Scientist: The target is a DUF559 domain-containing protein from a Flavobacteriaceae bacterium. The site is a mostly helical surface mixing nonpolar and charged side chains, and the design is a 91-residue minibinder.

Target sequence: MRNRSQLELKFILLWKEVEGQPLCEEHRFHEKRKWRFDFAHIEAKVAIEIEGGIWNQSRHTKAVGYIKDCEKYNTALFNGWAVIRLPSHWITEEVLLSVKKLIEERCQTSTQNTGQAP

Starting binder: QKKKKKKGKGLSNFTPEERKLKVQLIDLIAEIEDEEMKQKIIEIYEKNRKTLDGLLKILKAMYKEAKKYGSDRRFIKKVKKLIKKAKKLAQ

The predicted pose of the binder on its target:
């Protein structure tokens, strides 16, 4: 399946509009689990997950998904990832500019963070 | 002696209304169901996305391709509405 969802395409196009950094698609962040991020900036360890609608899912299915999401995203956090989860109405210029800024800040911290600088 | 330029000024060369039009255009591109049409429109978008005249060109291409590919009437109406908005902003 190479088709992107409608929301993923919206994100990609808007990310270009804010001149966002290059992102890796469907990035695996765990050695053994098959977890993937929809989009990731690997150096900054910033991930973006596009949250599709779940309007037709039963309460039972939603509870299982919630538990799986907790495990995935808590594990990502313990591995240093900042995971930004974007439902459709948060795919906006303002939010994406904030994500862009987070990536920039983490890249600056990563290159200069060695404790005491001369 | 590097003077700080406002970040995002190049990203925001559009007025607020033009940016809103651009977001609505992006929403419509994402709604295209036919993959061949979608790819054609994305290519036109990439070449024309940086100016208001370019946005109007993209919208006109969407209208033409939507009729060619038999897109539903609701989608075509949305495209026509945005064309009118873009023309008004270009005055």

Colleague: All the structures and binding outcomes here are computed from models rather than measured. At the start, the binder's first two helices and nearby loops cover target L9, L13, L14 and V18, with salt bridges to target K10, K16, E17 and E93. Each step mutates the baseline, the best binder so far.

Scientist: Rank R49Y+A66G against the baseline: which binds more strongly?

Colleague: The baseline, by a wide predicted margin. Binder R49, in a loop, forms a salt bridge with target E17 that neutral tyrosine cannot make. Binder A66 has no steady target contact, but glycine could loosen helix 3. The variant has no reliable docked position, so either explanation is an inference.

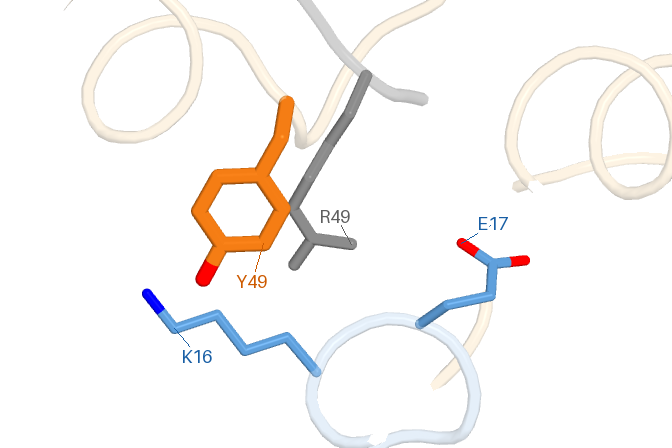
R49Y beside target K16 and E17, with the old side chain gray, the new one orange and target residues blue. The close-ups each come from a single predicted structure, whose polar contacts are dashed; the text counts only contacts that most of the models share.

Scientist: If R19Q+I26L+E31Y+Y45H went in, would the complex be more or less stable?

Colleague: Much less stable, as modelled. In the baseline, binder R19 pairs with target E93, binder I26 lies against target K10, L13 and L14, and binder Y45 touches target L13 and hydrogen-bonds to E17. Binder E31 only grazes target Q6. Disturbing a charge pair and the central packing together may be too much, but the variant's placement is too uncertain to tell.

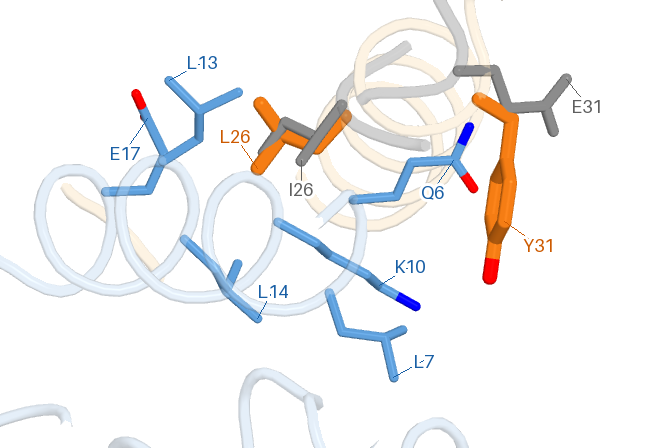
I26L and E31Y with target Q6, L7, K10, L13, L14 and E17.

Scientist: What consequence does A30K+E31Y have for binding?

Colleague: Predicted binding becomes far weaker. Binder A30, in helix 1, sits against target Q6 and K10. A long, positive lysine might crowd that spot and repel target K10, though the neighboring tyrosine could contribute, and no dependable pose emerges.

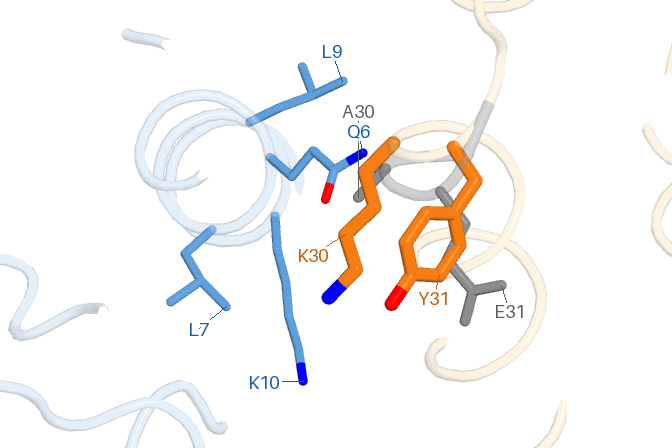
A30K and E31Y near target Q6, L7, L9 and K10.

Scientist: What happens to binding if we go with L11W+K60Q?

Colleague: It improves in the prediction, and both mutations enter the baseline. Binder loop residue L11 touches target V18 and E19. Tryptophan instead spans target E17, V18 and E93 and hydrogen-bonds to E93, plausibly using both its broad ring and its NH group. Elsewhere, binder R49 gains contact with target K16, while binder A30 loses target K10. Binder position 60, in helix 3, stays off the interface, so tryptophan is the likelier cause, though it is not tested alone.

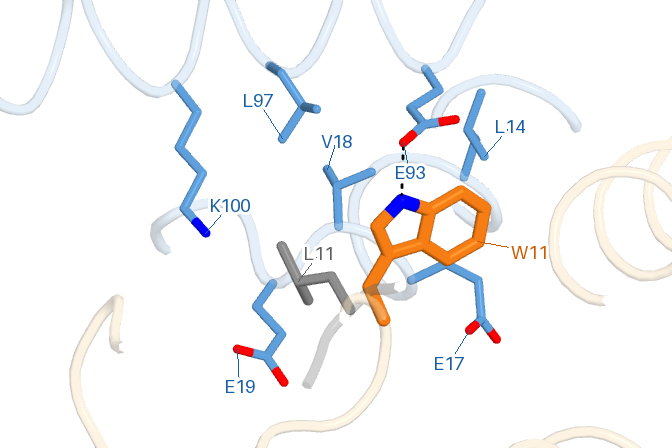
L11W among target L14, E17, V18, E19, E93, L97 and K100.

Scientist: Does V23I+A30V+Y45F+K85I strengthen binding?

Colleague: Yes, predicted binding strengthens, and all four carry forward. Where binder A30 touches only target Q6, valine reaches target Q6, L9 and K10, with a backbone hydrogen bond to Q6. A small branched side chain plausibly fills spare room there. In helix 2, binder F45 gives up tyrosine's hydrogen bond to target E17 but rests on both L13 and E17.

Binder position 23 still only brushes target L14, binder position 85 in helix 4 has no steady contact, and binder K38 loses target L9. The credit belongs to the set.

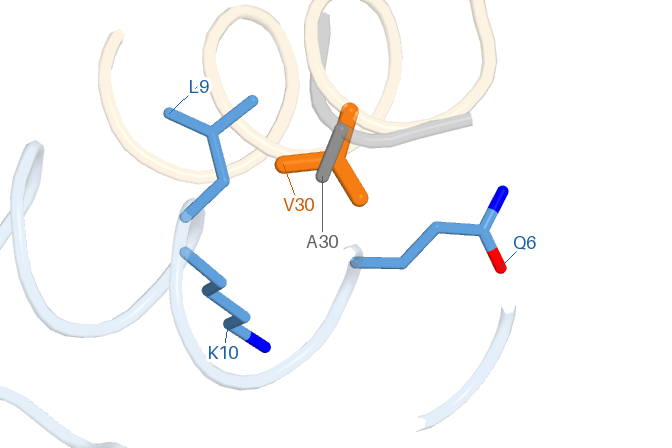
A30V beside target Q6, L9 and K10.

Scientist: Hypothetically, would I32T+E33K make this binder worse or better?

Colleague: Far worse, by prediction. Neither loop position holds a steady target contact before or after, yet the binder docks differently. Losing a nonpolar side chain and reversing a charge might reshape the loop after helix 1, but direct contacts don't explain the result.

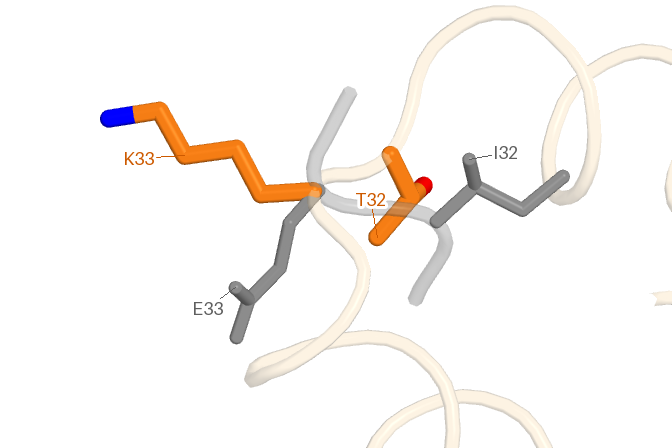
E33K and I32T, with the old binder laid onto the new pose and no target residue close enough to draw.

Scientist: How does W11Q+V30L+I42L+R49K rank against the baseline?

Colleague: The baseline is predicted to bind much more strongly. The binder loses the ring that meets target V18 and E93, and binder positions 30 and 42, both touching target L9, change shape. Lysine keeps the positive charge at binder position 49 but lacks arginine's flat, hydrogen-bonding tip. Without a trustworthy pose, these effects can't be separated.

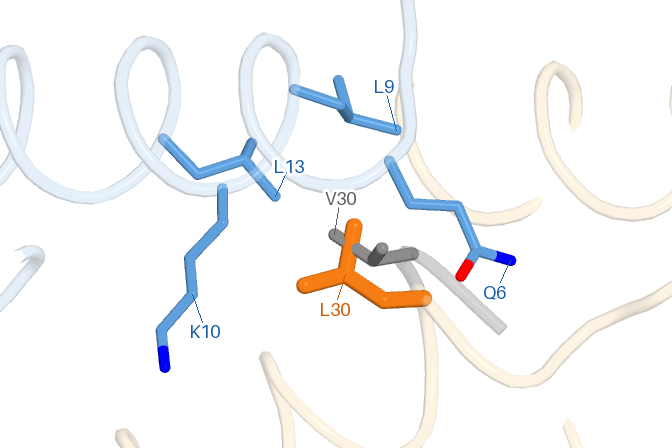
V30L with target Q6, L9, K10 and L13.

Scientist: With K6D+R49Y, would the complex be more or less stable?

Colleague: Far less stable in the model. Binder Y49 still lies against target K16 and E17, but the salt bridge is gone. Binder W11 also loses its hydrogen bond to target E93, and binder F45 leaves target E17. New contacts, including binder W11 with target L97, apparently don't compensate. Binder position 6 stays off the interface.

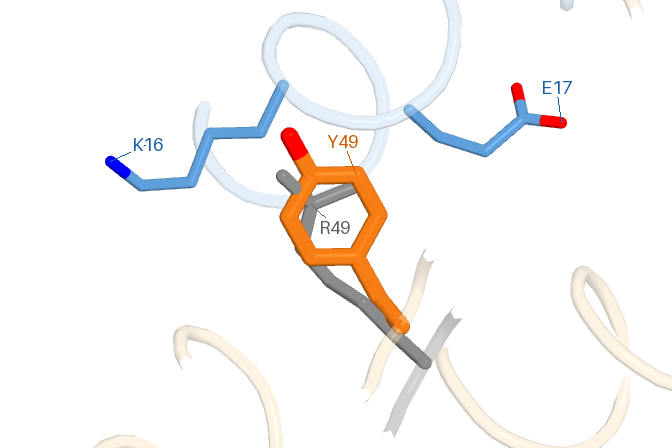
R49Y next to target K16 and E17.

Scientist: What does D27E+I29E+F45Y+E46P do to binding?

Colleague: Computed binding becomes much weaker. The variant can't be placed reliably, but chemistry suggests reasons. I29E puts a charge where the binder meets nonpolar target L13, and E46P removes the acid paired with target K16 while putting a helix breaker into helix 2. D27E lengthens the partner of target K10, and F45Y restores a hydroxyl near target E17.

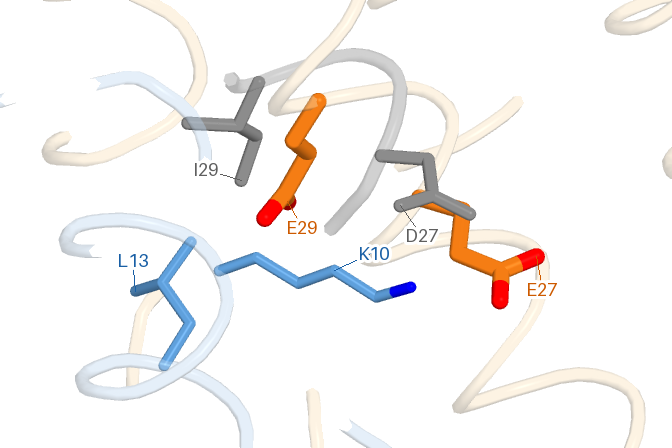
D27E and I29E beside target K10 and L13.

Scientist: What happens if we go with I26V+E33K+K40I+E43K?

Colleague: Binding is expected to get far weaker. Valine, a carbon smaller than binder I26, keeps target K10 and L13 but loses L14. The other positions make no steady target contact, although turning two glutamates into lysines makes the binder more positive, which might be unwelcome near target K10 and K16.

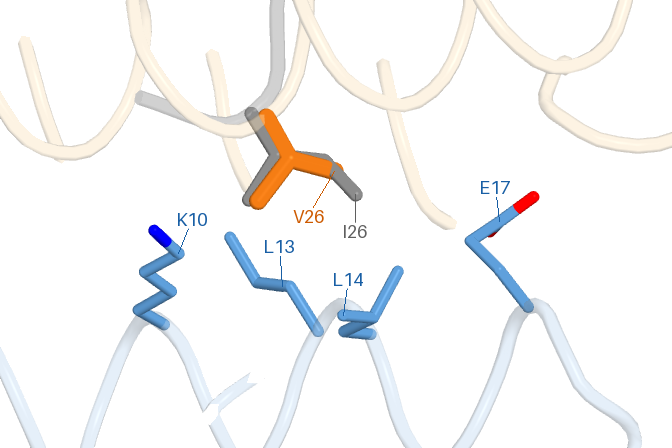
I26V with target K10, L13, L14 and E17.

Scientist: Does K22Q+E31M+E46R+R49Y strengthen binding?

Colleague: No, predicted binding falls sharply. Binder K22 and R49 both form salt bridges with target E17, and both become neutral. E46R puts a positive charge opposite target K16, while binder E31 is only at the fringe. Lost charge pairing is a reasonable inference, though there is no credible pose to confirm it.

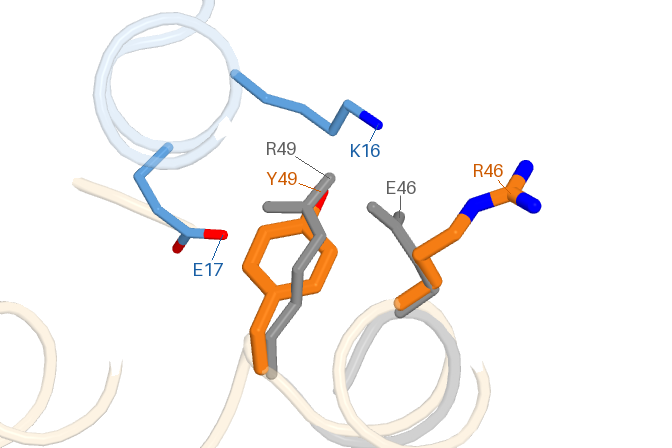
R49Y and E46R near target K16 and E17, with the variant laid onto the earlier design's pose.

Scientist: Would L25I+I26V+V30A+I76L make binding worse or better?

Colleague: Much worse, as computed. Binder V26 again misses target L14, and binder A30 keeps target Q6, backbone hydrogen bond included, but lets go of L9 and K10. Binder K38 picks up target L9, and binder positions 25 and 76 stay off the interface. Trimming two side chains on the contact face of helix 1 probably leaves it underpacked.

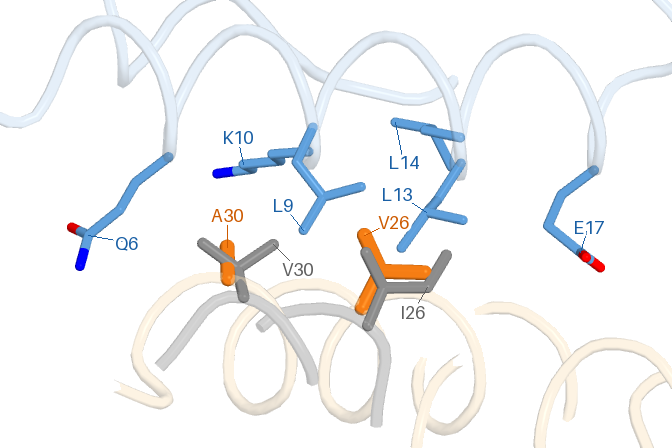
V30A and I26V facing target Q6, L9, K10, L13, L14 and E17.

Scientist: Which binds more strongly, N13Q+R49Y or the baseline?

Colleague: The baseline, and the predicted gap is large. Binder Y49 touches target K16 and E17 and hydrogen-bonds to the K16 backbone, which seems a poor trade for the salt bridge. Binder W11 gains target L97 but loses E17, V18 and the hydrogen bond to E93. Binder loop position 13 has no steady contact either way.

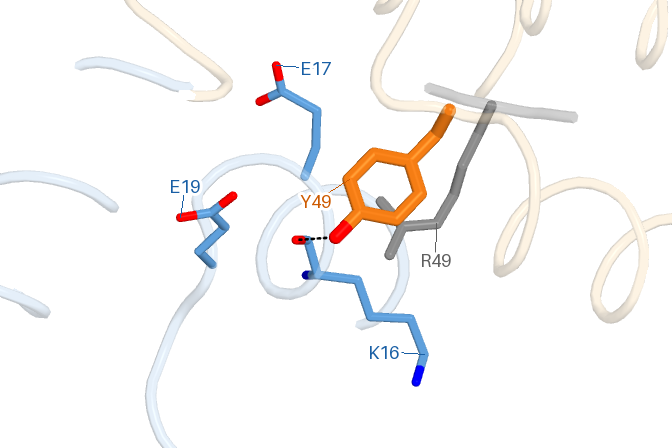
R49Y with target K16, E17 and E19.

Scientist: If W11S+I26L+F45Y+L89A went in, would the complex be more or less stable?

Colleague: Much less stable, the model says. Binder S11 hydrogen-bonds to target E93 and the E17 backbone but no longer covers V18. Binder L26 holds target L13 and L14 while losing K10, and binder Y45 trades packing against target E17 for a hydrogen bond. Binder position 89 stays off the interface. The added hydrogen bonds apparently cannot repay the lost packing.

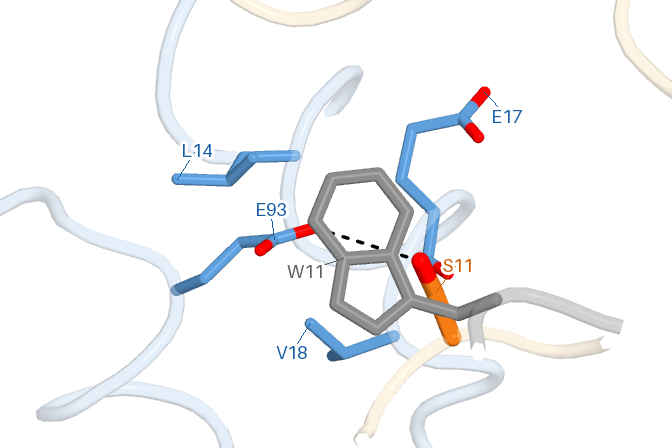
W11S among target L14, E17, V18 and E93.

Scientist: What consequence does K5A+R49Y have?

Colleague: Predicted binding becomes far weaker. Here binder Y49 touches only target K16, giving up both the packing and the salt bridge with E17. Binder F45 also loses target E17, and binder W11 its hydrogen bond to target E93. Since binder position 5 makes no steady contact, suspicion again falls on replacing the arginine.

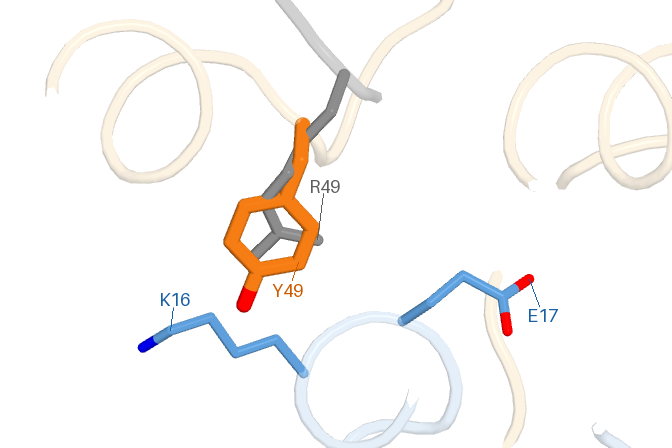
R49Y alongside target K16 and E17.

Scientist: What happens to binding with I26R+E31R+E46K+R49Q?

Colleague: It gets much weaker in the prediction. I26R puts a charge opposite target L13 and L14, E46K sets like charge against target K16, and R49Q removes a positive partner of target E17. E31R reverses a charge at the rim, near target Q6. Any of these might hurt, but the docking is too uncertain to say which.

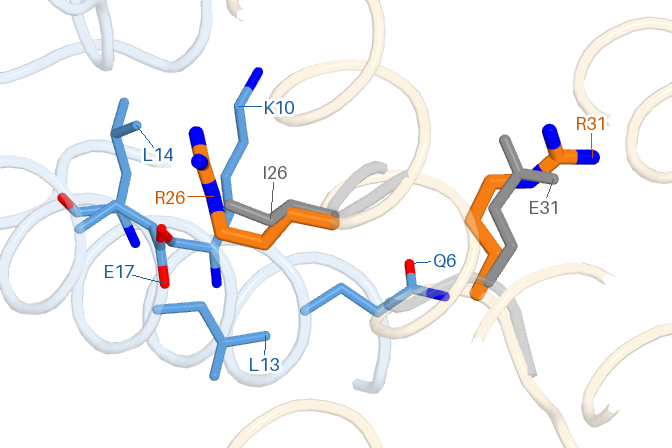
I26R and E31R near target Q6, K10, L13, L14 and E17, with the variant laid onto the earlier design's pose.

Scientist: Does R19M+E33Y+I42L+E46M strengthen binding?

Colleague: No, modelled binding gets far weaker. Binder M19 touches target E93 and binder M46 touches target K16, but neither methionine can keep the old salt bridge. Binder position 42 shifts from target L9 to L13, binder R49 loses target K16, and binder position 33 still has no steady contact. This suggests that nonpolar contact is a poor substitute for charge pairing here.

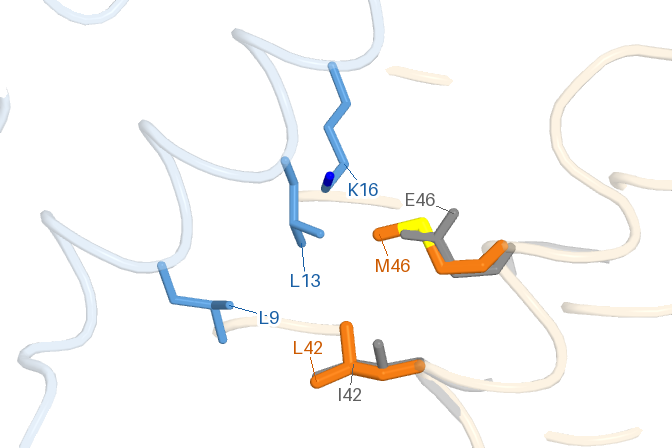
E46M and I42L with target L9, L13 and K16.

Scientist: Hypothetically, would K40I+R49Y make binding worse or better?

Colleague: Far worse, as predicted. Binder Y49 stays against target K16 and E17 without the salt bridge. Binder R19 and E46 also lose their bridges to target E93 and K16, and binder W11 loses its hydrogen bond. Binder position 40 has no steady contact, so the tyrosine may be unsettling polar contacts well beyond its own.

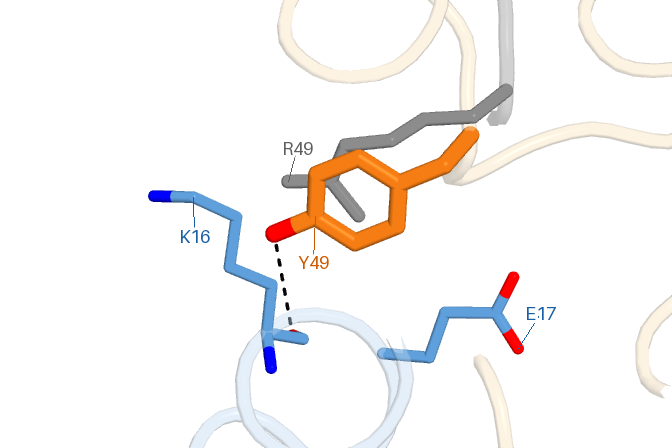
R49Y facing target K16 and E17.

Scientist: Rank K3A+I26V+E46D+R49W against the baseline.

Colleague: The baseline is expected to bind much more strongly. Binder W49 spreads over target K16, E17 and E19 but forms no salt bridge. Binder K22 loses its bridge to target E17 too, and binder W11 its hydrogen bond to target E93. The shorter binder D46 keeps the charge pair with target K16 but not the packing. Binder V26 retains target L14 this time, and binder position 3 stays off the interface, so leaving target E17 unpaired is a plausible cause.

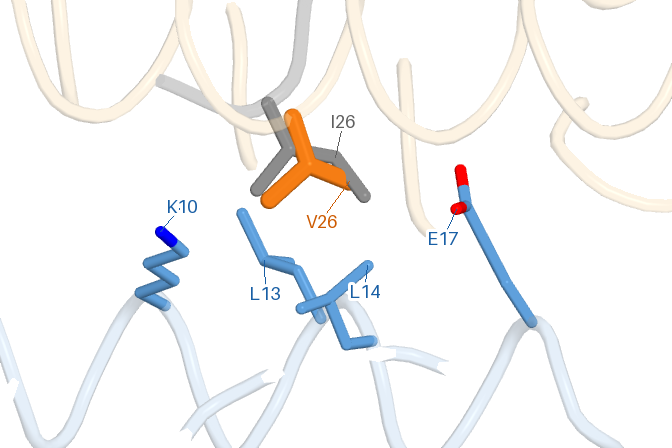
I26V beside target K10, L13, L14 and E17.

Scientist: Which design comes out best overall?

Colleague: The one carrying L11W+V23I+A30V+Y45F+K60Q+K85I. It is predicted to bind far better than the start, and its interface is modelled with confidence.

Final binder: QKKKKKKGKGWSNFTPEERKLKIQLIDLIVEIEDEEMKQKIIEIFEKNRKTLDGLLKILQAMYKEAKKYGSDRRFIKKVKKLIKIAKKLAQ

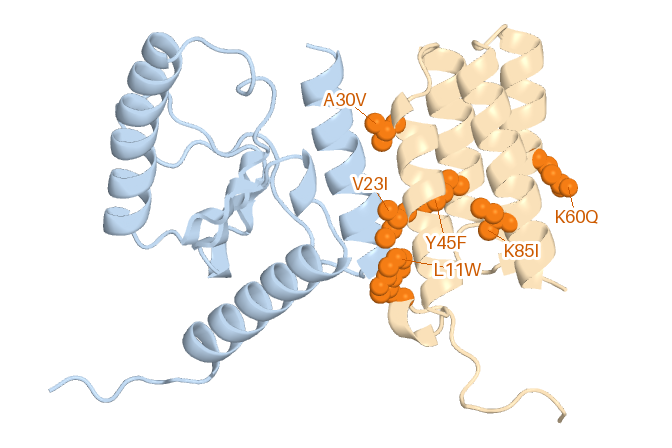
The whole final complex, with the target pale blue, the binder pale orange and side chains that differ from the start as orange spheres.

Scientist: So what does this target want from a binder?

Colleague: The predictions favor a closely fitted nonpolar center, with binder I26, I29, V30, I42 and F45 covering target L9, L13 and L14. They favor isoleucine at binder position 26, a small branched residue at 30, and at 11 a large ring that can cover target V18 and hydrogen-bond to target E93. Around that center, they favor complementary charges: binder K22 and R49 for target E17, binder R19 for target E93, binder D27 for target K10, and binder E46 for target K16.

They disfavor charging or shrinking the central side chains, neutralizing or reversing the salt bridges, and possibly disturbing the loop after helix 1. Every variant replacing binder R49 fares far worse, even when an aromatic ring keeps the packing. Because the mutations always come in groups, each single-position preference remains an inference.